# Editing a nanobody against an anti-anti-sigma regulatory factor

The target, an anti-anti-sigma regulatory factor from Magnetococcaceae (possibly a single domain of it): MTFSDSGEIVVTQNDSETVIRVRGRFNVQQLFEVNNIRPSDQPNHSYIIDLTETEFLDSSGMGIILRLREQVSGTKENMVIRNARPGIRRLLETVQFDKLFTVL

The starting nanobody, numbered sequentially along its chain: QVQLVESGGGLVQPGGSLRLSCAASRSLFDMFHVGWYRQAPGKERESVASHLKGYGPVYADSVKGRFTISRDNAKNTVYLQMNSLKPEDTAVYYCTTLDMIDNRLSWGQGTQVTVSS

Modelled complex:
Amino acid sequence: MTFSDSGEIVVTQNDSETVIRVRGRFNVQQLFEVNNIRPSDQPNHSYIIDLTETEFLDSSGMGIILRLREQVSGTKENMVIRNARPGIRRLLETVQFDKLFTVL
Amino acid sequence: QVQLVESGGGLVQPGGSLRLSCAASRSLFDMFHVGWYRQAPGKERESVASHLKGYGPVYADSVKGRFTISRDNAKNTVYLQMNSLKPEDTAVYYCTTLDMIDNRLSWGQGTQVTVSS
Repeated sequence: MTFSDSGEIVVTQNDSETVIRVRGRFNVQQLFEVNNIRPSDQPNHSYIIDLTETEFLDSSGMGIILRLREQVSGTKENMVIRNARPGIRRLLETVQFDKLFTVL
Repeated sequence: QVQLVESGGGLVQPGGSLRLSCAASRSLFDMFHVGWYRQAPGKERESVASHLKGYGPVYADSVKGRFTISRDNAKNTVYLQMNSLKPEDTAVYYCTTLDMIDNRLSWGQGTQVTVSS
């Protein structure tokens, strides 16, 4: 089965932060890659979901983001969503992700 | 398109309680988000409470501990239990949903809540 609308995901991790960048579509197709992100054992580690190149985010993508927050025992302070385009930002705020994540 | 009908608003004294209901025209099981917004006269619309599928409830700081969102999937109805009401809770309250299937946001027409002695 071929998924023609898959986005690209790049995860980078060092001692202080994990950056998740999704290019194109953030939907169910990213579930496997996000599930493979290992929680850091470092104190004060930050998880950053960078949406600079994200063109589309749907309910399944938002569900994956929530799953990541649970997976890493995240807080609003150490879970950052940044650089969402205006339409995506409005969606995140409408569902109150700004209460669960630091949205920049 | 999901149709949402709010009810349960009214006039109540400070310290009182109200329960708002929002009947949805389709199954709430298909909704990623169900929630309540409010808009007071002369103020911007603000989120009050949300229920996120797979996560649970999220509340604005101004209502935490006083308001409780819940849902009854058998009745396709979302509730907002509002206790210890204050004059600053006076607003039109709107129900909202985000459908998982078509990713569409829907809004009700609102129900007035007035807290006054």

All structures and binding changes here were computed, not measured, and reflect how a structure prediction model judged each variant's interface.

## L105->F

We begin in the nanobody's CDR3, where L105->F made the modelled interaction stronger. The leucine had rested against the target's T94. Phenylalanine kept that contact and also reached L91 and V95, so its broad ring probably covered this greasy helical surface better. Elsewhere, the binder's S50 gained a backbone hydrogen bond with target Q96, while binder L98 drew away from target L91. This variant became the working design.

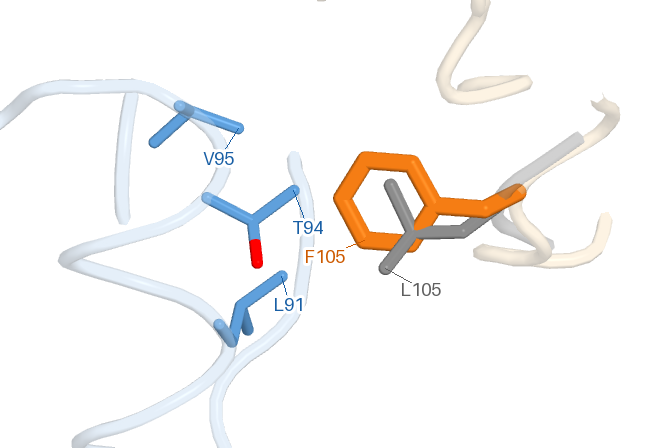
L105->F beside target L91, T94 and V95, with the old side chain in gray, the new one in orange and target residues in blue. In every panel, a dashed line is a polar contact in that particular model; some don't hold up in repeat predictions, and the text doesn't count them.

## H33->F and L98->Y

Together, H33->F in CDR1 and L98->Y in CDR3 raised computed binding. Phenylalanine lay against target V95, as histidine had, but offered a less polar face. L98 had only grazed the target, whereas tyrosine settled against M62 and L91.

Around target Q96, the framework's Y37 and S47 formed hydrogen bonds and S50 lost its backbone bond. Y37 also lost its close fit against target T94, and S47 its fit against Q96. Fuller hydrophobic coverage may explain the gain, though we cannot divide the credit between the edits. Both were carried forward.

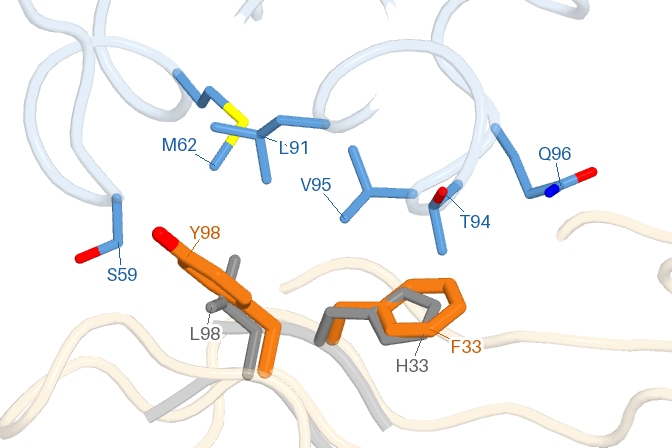
H33->F and L98->Y with target S59, M62, L91, T94, V95 and Q96.

## Y98->D and F105->Y

Predicted binding was far weaker with Y98->D and F105->Y, and the model could not place the nanobody reliably. The original CDR3 rings had covered target M62, L91, T94 and V95. Adding a charge and a hydroxyl to this largely nonpolar patch could be costly, since both prefer water, but either edit might have been responsible. Neither was kept.

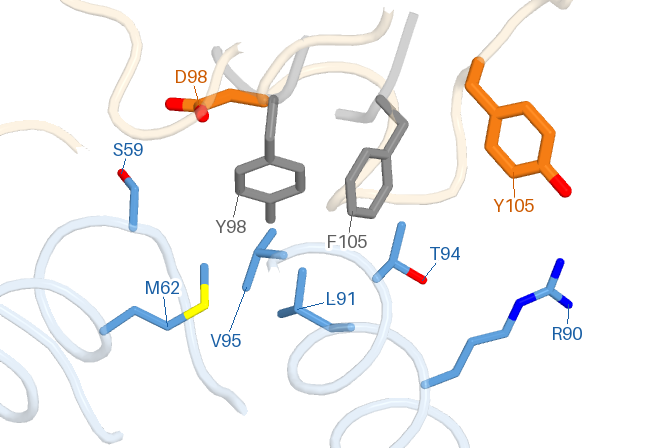
Y98->D and F105->Y laid onto the earlier pose, near target M62, L91, T94 and V95.

## S50->E

In CDR2, S50->E ranked far lower than the working design. The serine had only brushed target Q96, and with glutamate no dependable complex emerged. A light contact need not mean spare room: a longer, charged side chain may have crowded the framework's hydrogen bonds to Q96.

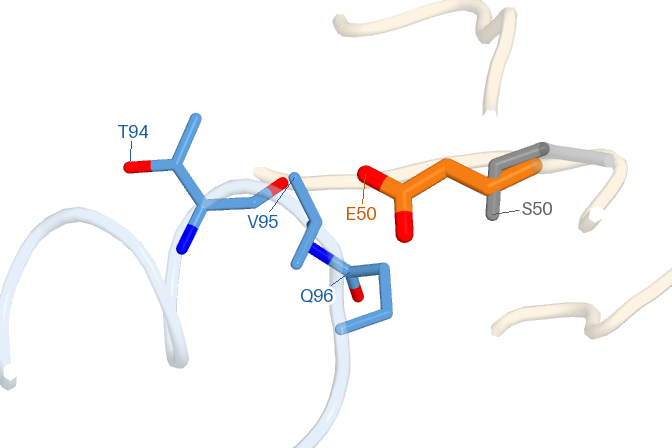
S50->E overlaid on the earlier pose, beside target T94, V95 and Q96.

## L52->E

Computed binding went down sharply with L52->E, also in CDR2. Leucine had nestled against the target's V95 and F97, neither of which can compensate a buried carboxylate. The variant's pose was uncertain, so the loss of hydrophobic fit remains an inference.

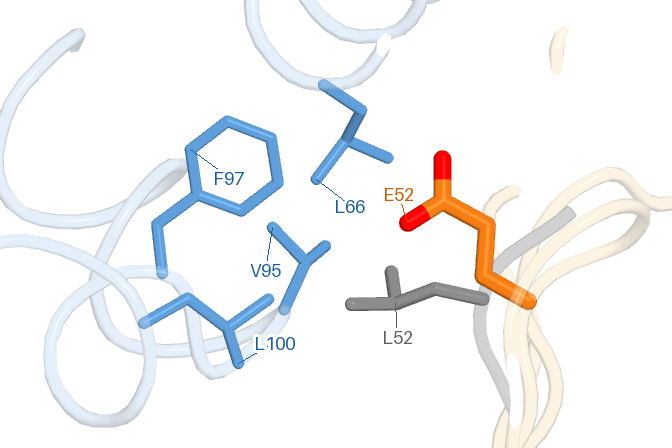
L52->E placed on the earlier pose, among target L66, V95, F97 and L100.

## Y98->W

The CDR3 edit Y98->W underperformed by a wide margin in silico. Yet tryptophan touched target M62 and L91 just as tyrosine had, and binder V58 even picked up target Q96. The contacts do not explain the drop, although the bulkier ring may have fitted less comfortably.

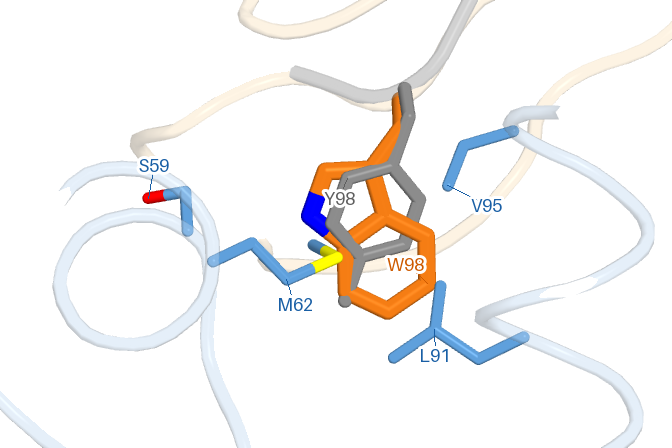
Y98->W with target S59, M62, L91 and V95.

## D99->S

Next door, D99->S left predicted binding essentially unchanged. Neither aspartate nor serine made lasting contact with the target, which suggests that this CDR3 charge mattered little to the interface. Binder V58 again reached target Q96, to no evident benefit, and the working design kept D99.

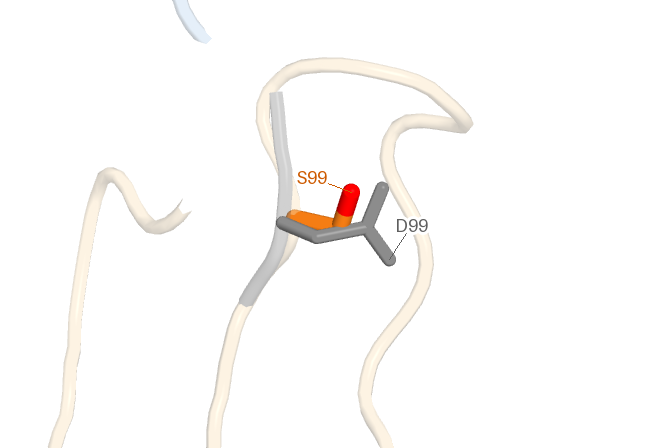
D99->S, with no target residue close enough to be drawn.

## F33->Q and F105->L

The modelled interaction got weaker when F33->Q in CDR1 was paired with F105->L in CDR3. Glutamine still met target V95, but the restored leucine held only T94, giving up L91 and V95. At target Q96, the binder's Y37 lost its hydrogen bond, while S50 gained hydrogen bonding and S47 fitted closer. The result agreed with the earlier preference for phenylalanine at 105, though the polar glutamine may have contributed too.

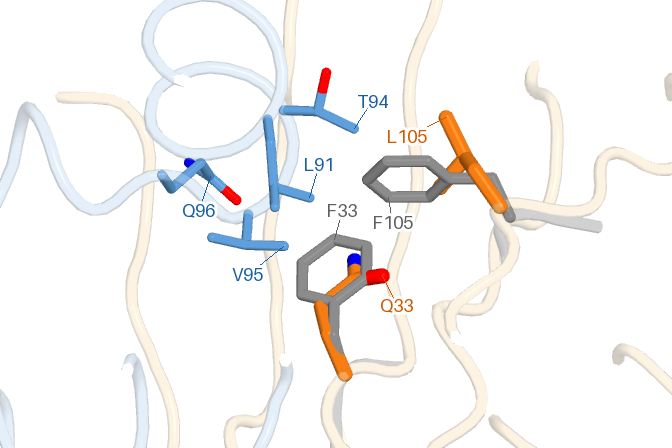
F33->Q and F105->L with target L91, T94, V95 and Q96.

## L52->I and N103->Y

Combining L52->I in CDR2 with N103->Y in CDR3 gave much weaker predicted binding, and no trustworthy pose. L52 had lain against target V95 and F97. N103 had sat against target D58 and hydrogen-bonded to both the backbone and side chain of S59. Isoleucine branches closer to the backbone than leucine, and tyrosine cannot reproduce a compact amide's geometry, so either change could have spoiled the fit.

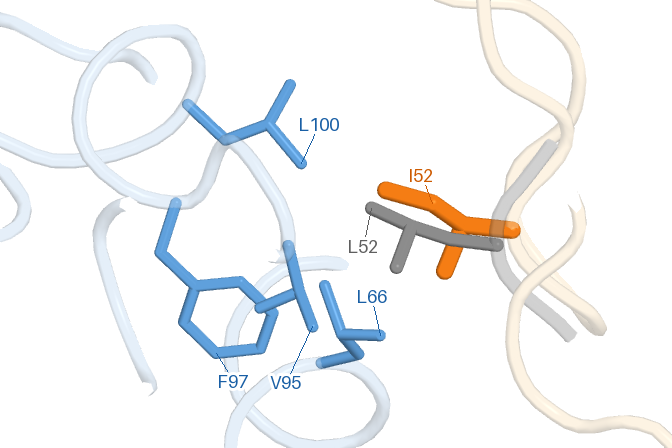
L52->I near target L66, V95, F97 and L100.

## F32->L

Turning to CDR1, F32->L ranked far lower. Phenylalanine had spanned the target's S59, M62, L66 and F97, all on helices. With leucine, the model found no convincing arrangement. Being hydrophobic was apparently not enough here, perhaps because a smaller, nonplanar side chain could not fill the same space.

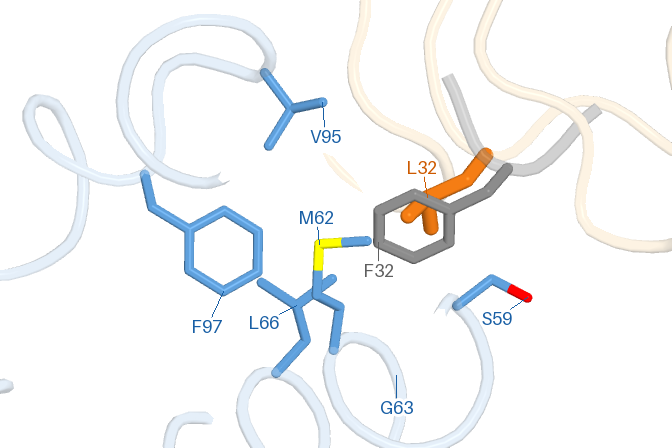
F32->L with target S59, M62, G63, L66, V95 and F97.

## Y98->H

With Y98->H in CDR3, the modelled interaction became much weaker. Histidine kept target L91 and formed a hydrogen bond to S59, but let go of M62. Meanwhile, binder N103 lost its bond to the S59 side chain, and Y37 its bond to target Q96.

New contacts from binder F32 to V95, and from S50 and V58 to Q96, did not compensate. The smaller, more polar ring may have traded useful nonpolar coverage for a hydrogen bond that merely displaced another.

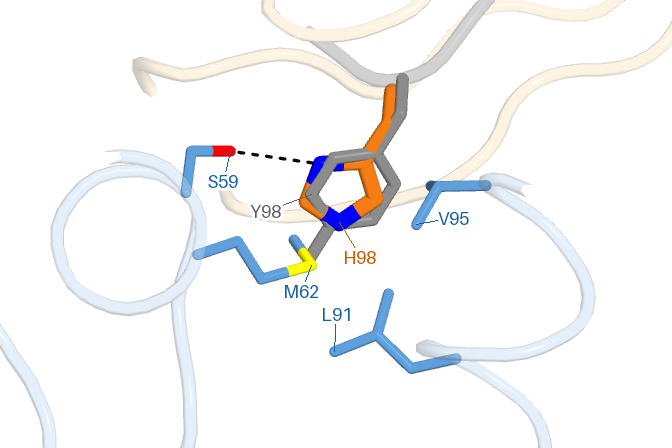
Y98->H beside target S59, M62, L91 and V95.

## N103->R

Computed binding fell steeply after N103->R in CDR3. We might imagine arginine pairing with the target's D58, but the model produced no reliable complex. Asparagine had touched D58 while hydrogen-bonding to S59, and a long, flexible side chain probably could not reproduce that short-range fit.

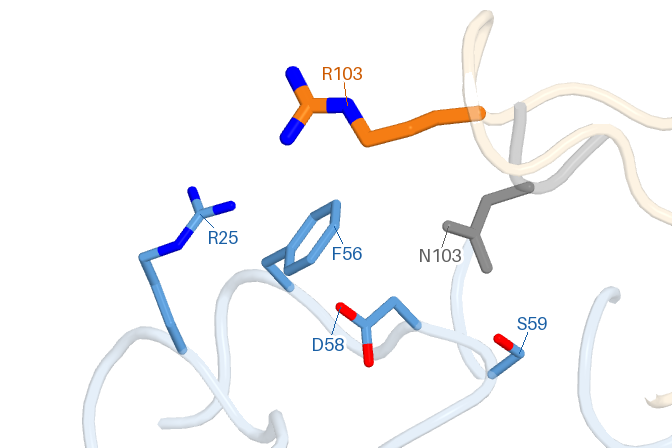
N103->R near target R25, F56, D58 and S59.

## G54->E

The CDR2 variant G54->E badly underperformed the working design in silico. Glycine had made no persistent contact with the target, and the variant had no settled pose, so contacts offer no explanation. Glycine can adopt backbone angles that other residues resist, and it may have shaped the loop carrying L52 and Y55.

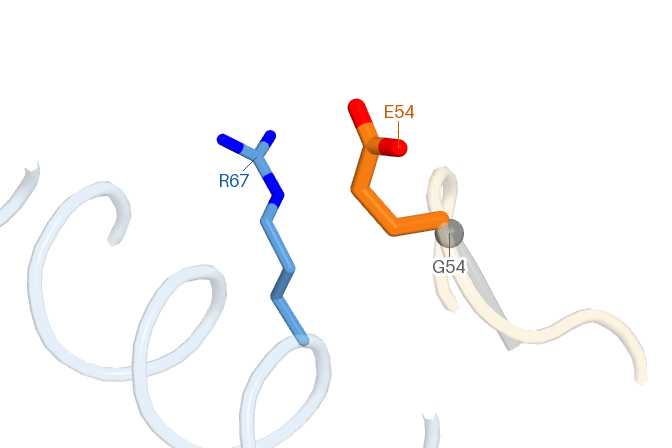
G54->E near target R67.

## F32->W

Enlarging the CDR1 ring through F32->W made predicted binding far weaker. The model no longer docked the nanobody with confidence, whereas phenylalanine had fitted among target S59, M62, L66 and F97. Since leucine had also fared poorly, this site seemed to select for size and shape together.

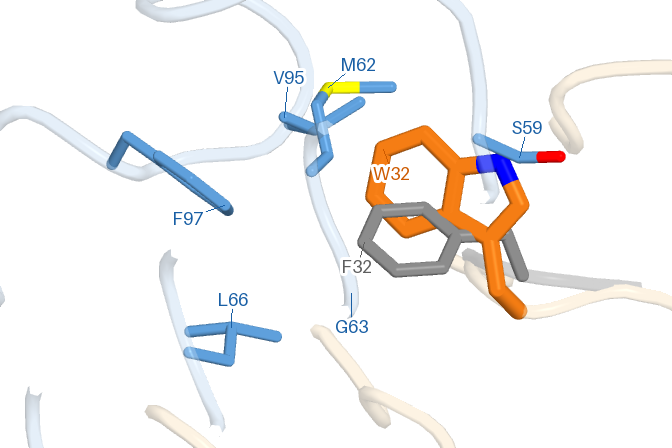
F32->W superimposed on the earlier pose, with target S59, M62, G63, L66, V95 and F97.

## N103->L

Back in CDR3, N103->L ranked much lower and left the pose unresolved. Leucine is close to asparagine in size, but its side chain cannot hydrogen-bond to target S59 and is a poor neighbour for the charged D58. Taken with the arginine result, this suggested that the position needed both compactness and polarity.

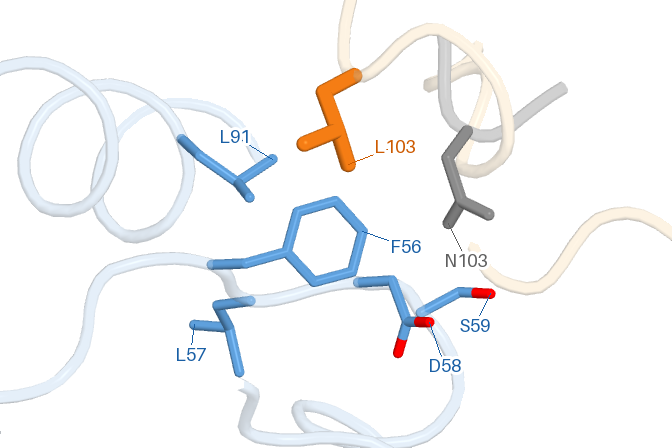
N103->L laid onto the earlier pose, near target F56, L57, D58, S59 and L91.

## F33->S and Y98->L

Computed binding dropped a long way with F33->S in CDR1 and Y98->L in CDR3. Serine scarcely reached target V95, and leucine retained L91 but lost M62. Binder F32 gained V95, and S47 and S50 gained contacts with target Q96, while Y37 lost its hydrogen bond there. Removing both rings probably left the hydrophobic surface underfilled, though their separate costs could not be told apart.

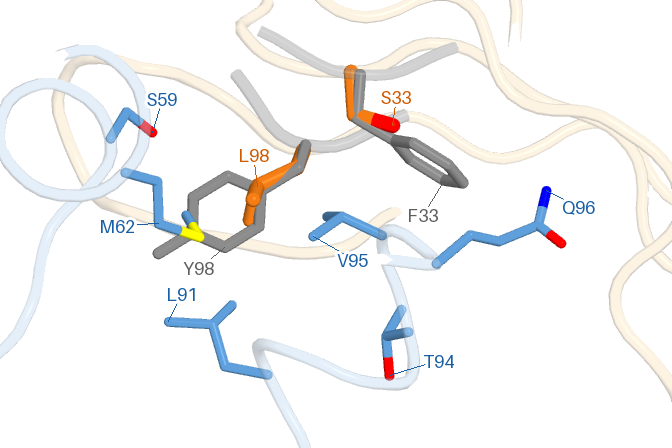
F33->S and Y98->L with target S59, M62, L91, T94, V95 and Q96.

## V58->I

In CDR2, V58->I outperformed the working design in silico. Valine had been touching target K99, and isoleucine reached Q96 and L100 as well. Its extra carbon extended the nonpolar surface while preserving valine's branching. Valine had made these same contacts in the starting design, so isoleucine may simply have held them more readily. The working design now included I58.

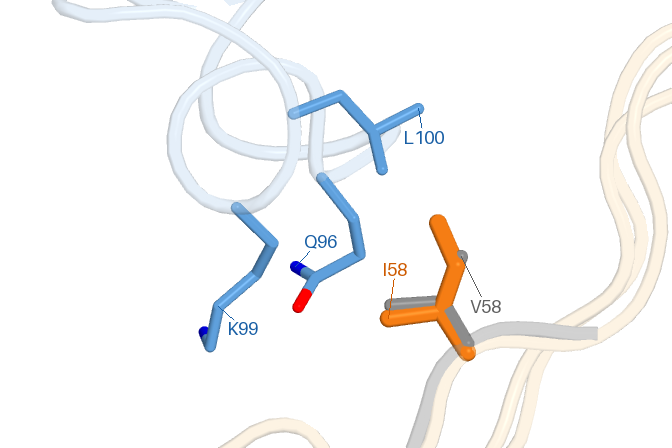
V58->I with target Q96, K99 and L100.

## Y98->W

On this updated background, Y98->W gave weaker predicted binding. The CDR3 tyrosine now touched target S59 as well as M62 and L91, while tryptophan kept only M62 and L91. The penalty was milder than before, but pointed the same way, suggesting that tyrosine's shape suited the site better. Y98 stayed.

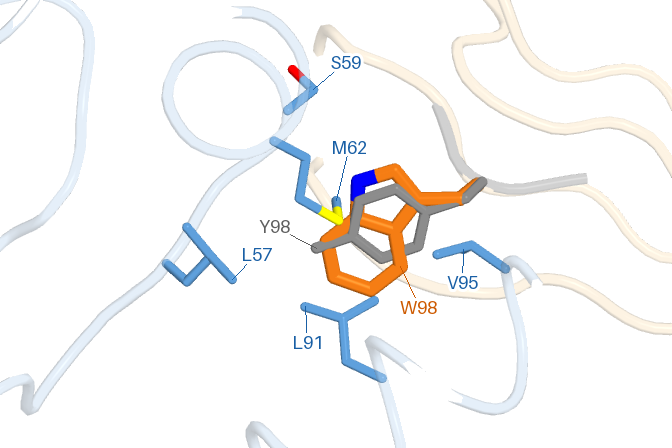
Y98->W with target L57, S59, M62, L91 and V95.

## F33->I

The modelled interaction got far weaker with F33->I in CDR1. Phenylalanine had rested on target V95, but isoleucine yielded no credible pose. Histidine and glutamine had both maintained that contact in earlier designs, so greasiness alone was apparently not the requirement. Isoleucine's branching near the backbone may have been awkward here, and the edit was dropped.

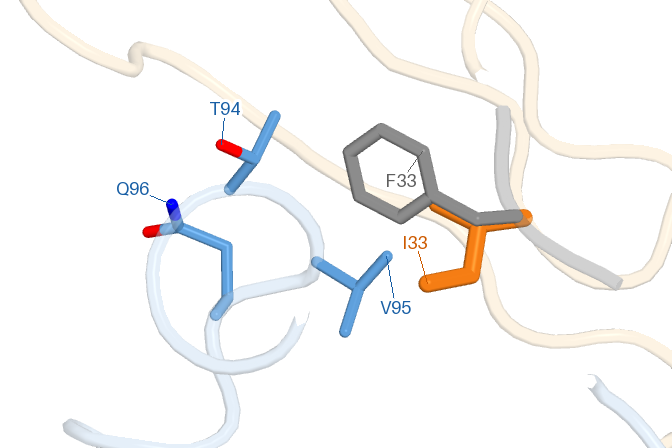
F33->I overlaid on the earlier pose, beside target T94, V95 and Q96.

## The resulting nanobody

The best design carried H33->F, V58->I, L98->Y and L105->F. It ranked far higher than the start, and its interface was predicted with confidence.

Its sequence: QVQLVESGGGLVQPGGSLRLSCAASRSLFDMFFVGWYRQAPGKERESVASHLKGYGPIYADSVKGRFTISRDNAKNTVYLQMNSLKPEDTAVYYCTTYDMIDNRFSWGQGTQVTVSS

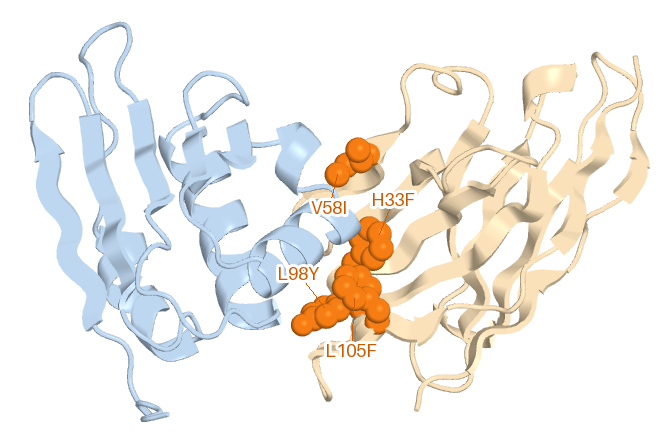
The whole final complex, with the target in pale blue, the binder in pale orange and side chains that differ from the start as orange spheres.

## What this target wants

So what should we take away? The predictions favored well-fitted rings over the target's hydrophobic helical surface. That meant binder F32 against S59, M62, L66 and F97, Y98 against S59, M62 and L91, and F105 against L91, T94 and V95. F33 on target V95 also belonged to the favored set, though its benefit over histidine was never isolated.

Around those rings, the model preferred leucine at binder 52, against target F97, and isoleucine at 58, against Q96, K99 and L100. Binder Y55 and M100 touched target L100 and S59, respectively, but were never varied.

The favored polar contacts came from the compact amide of binder N103, bonded to target S59, and from the framework's Y37 and S47, bonded to Q96. Y37 also held the backbone of target T94.

Finally, the predictions argued against glutamate at binder 50, 52 or 54, leucine or tryptophan at 32, isoleucine at 33, histidine or tryptophan at 98, and arginine or leucine at 103. They favored side chains that matched the available shape and preserved the hydrogen bonds at the target's S59 and Q96.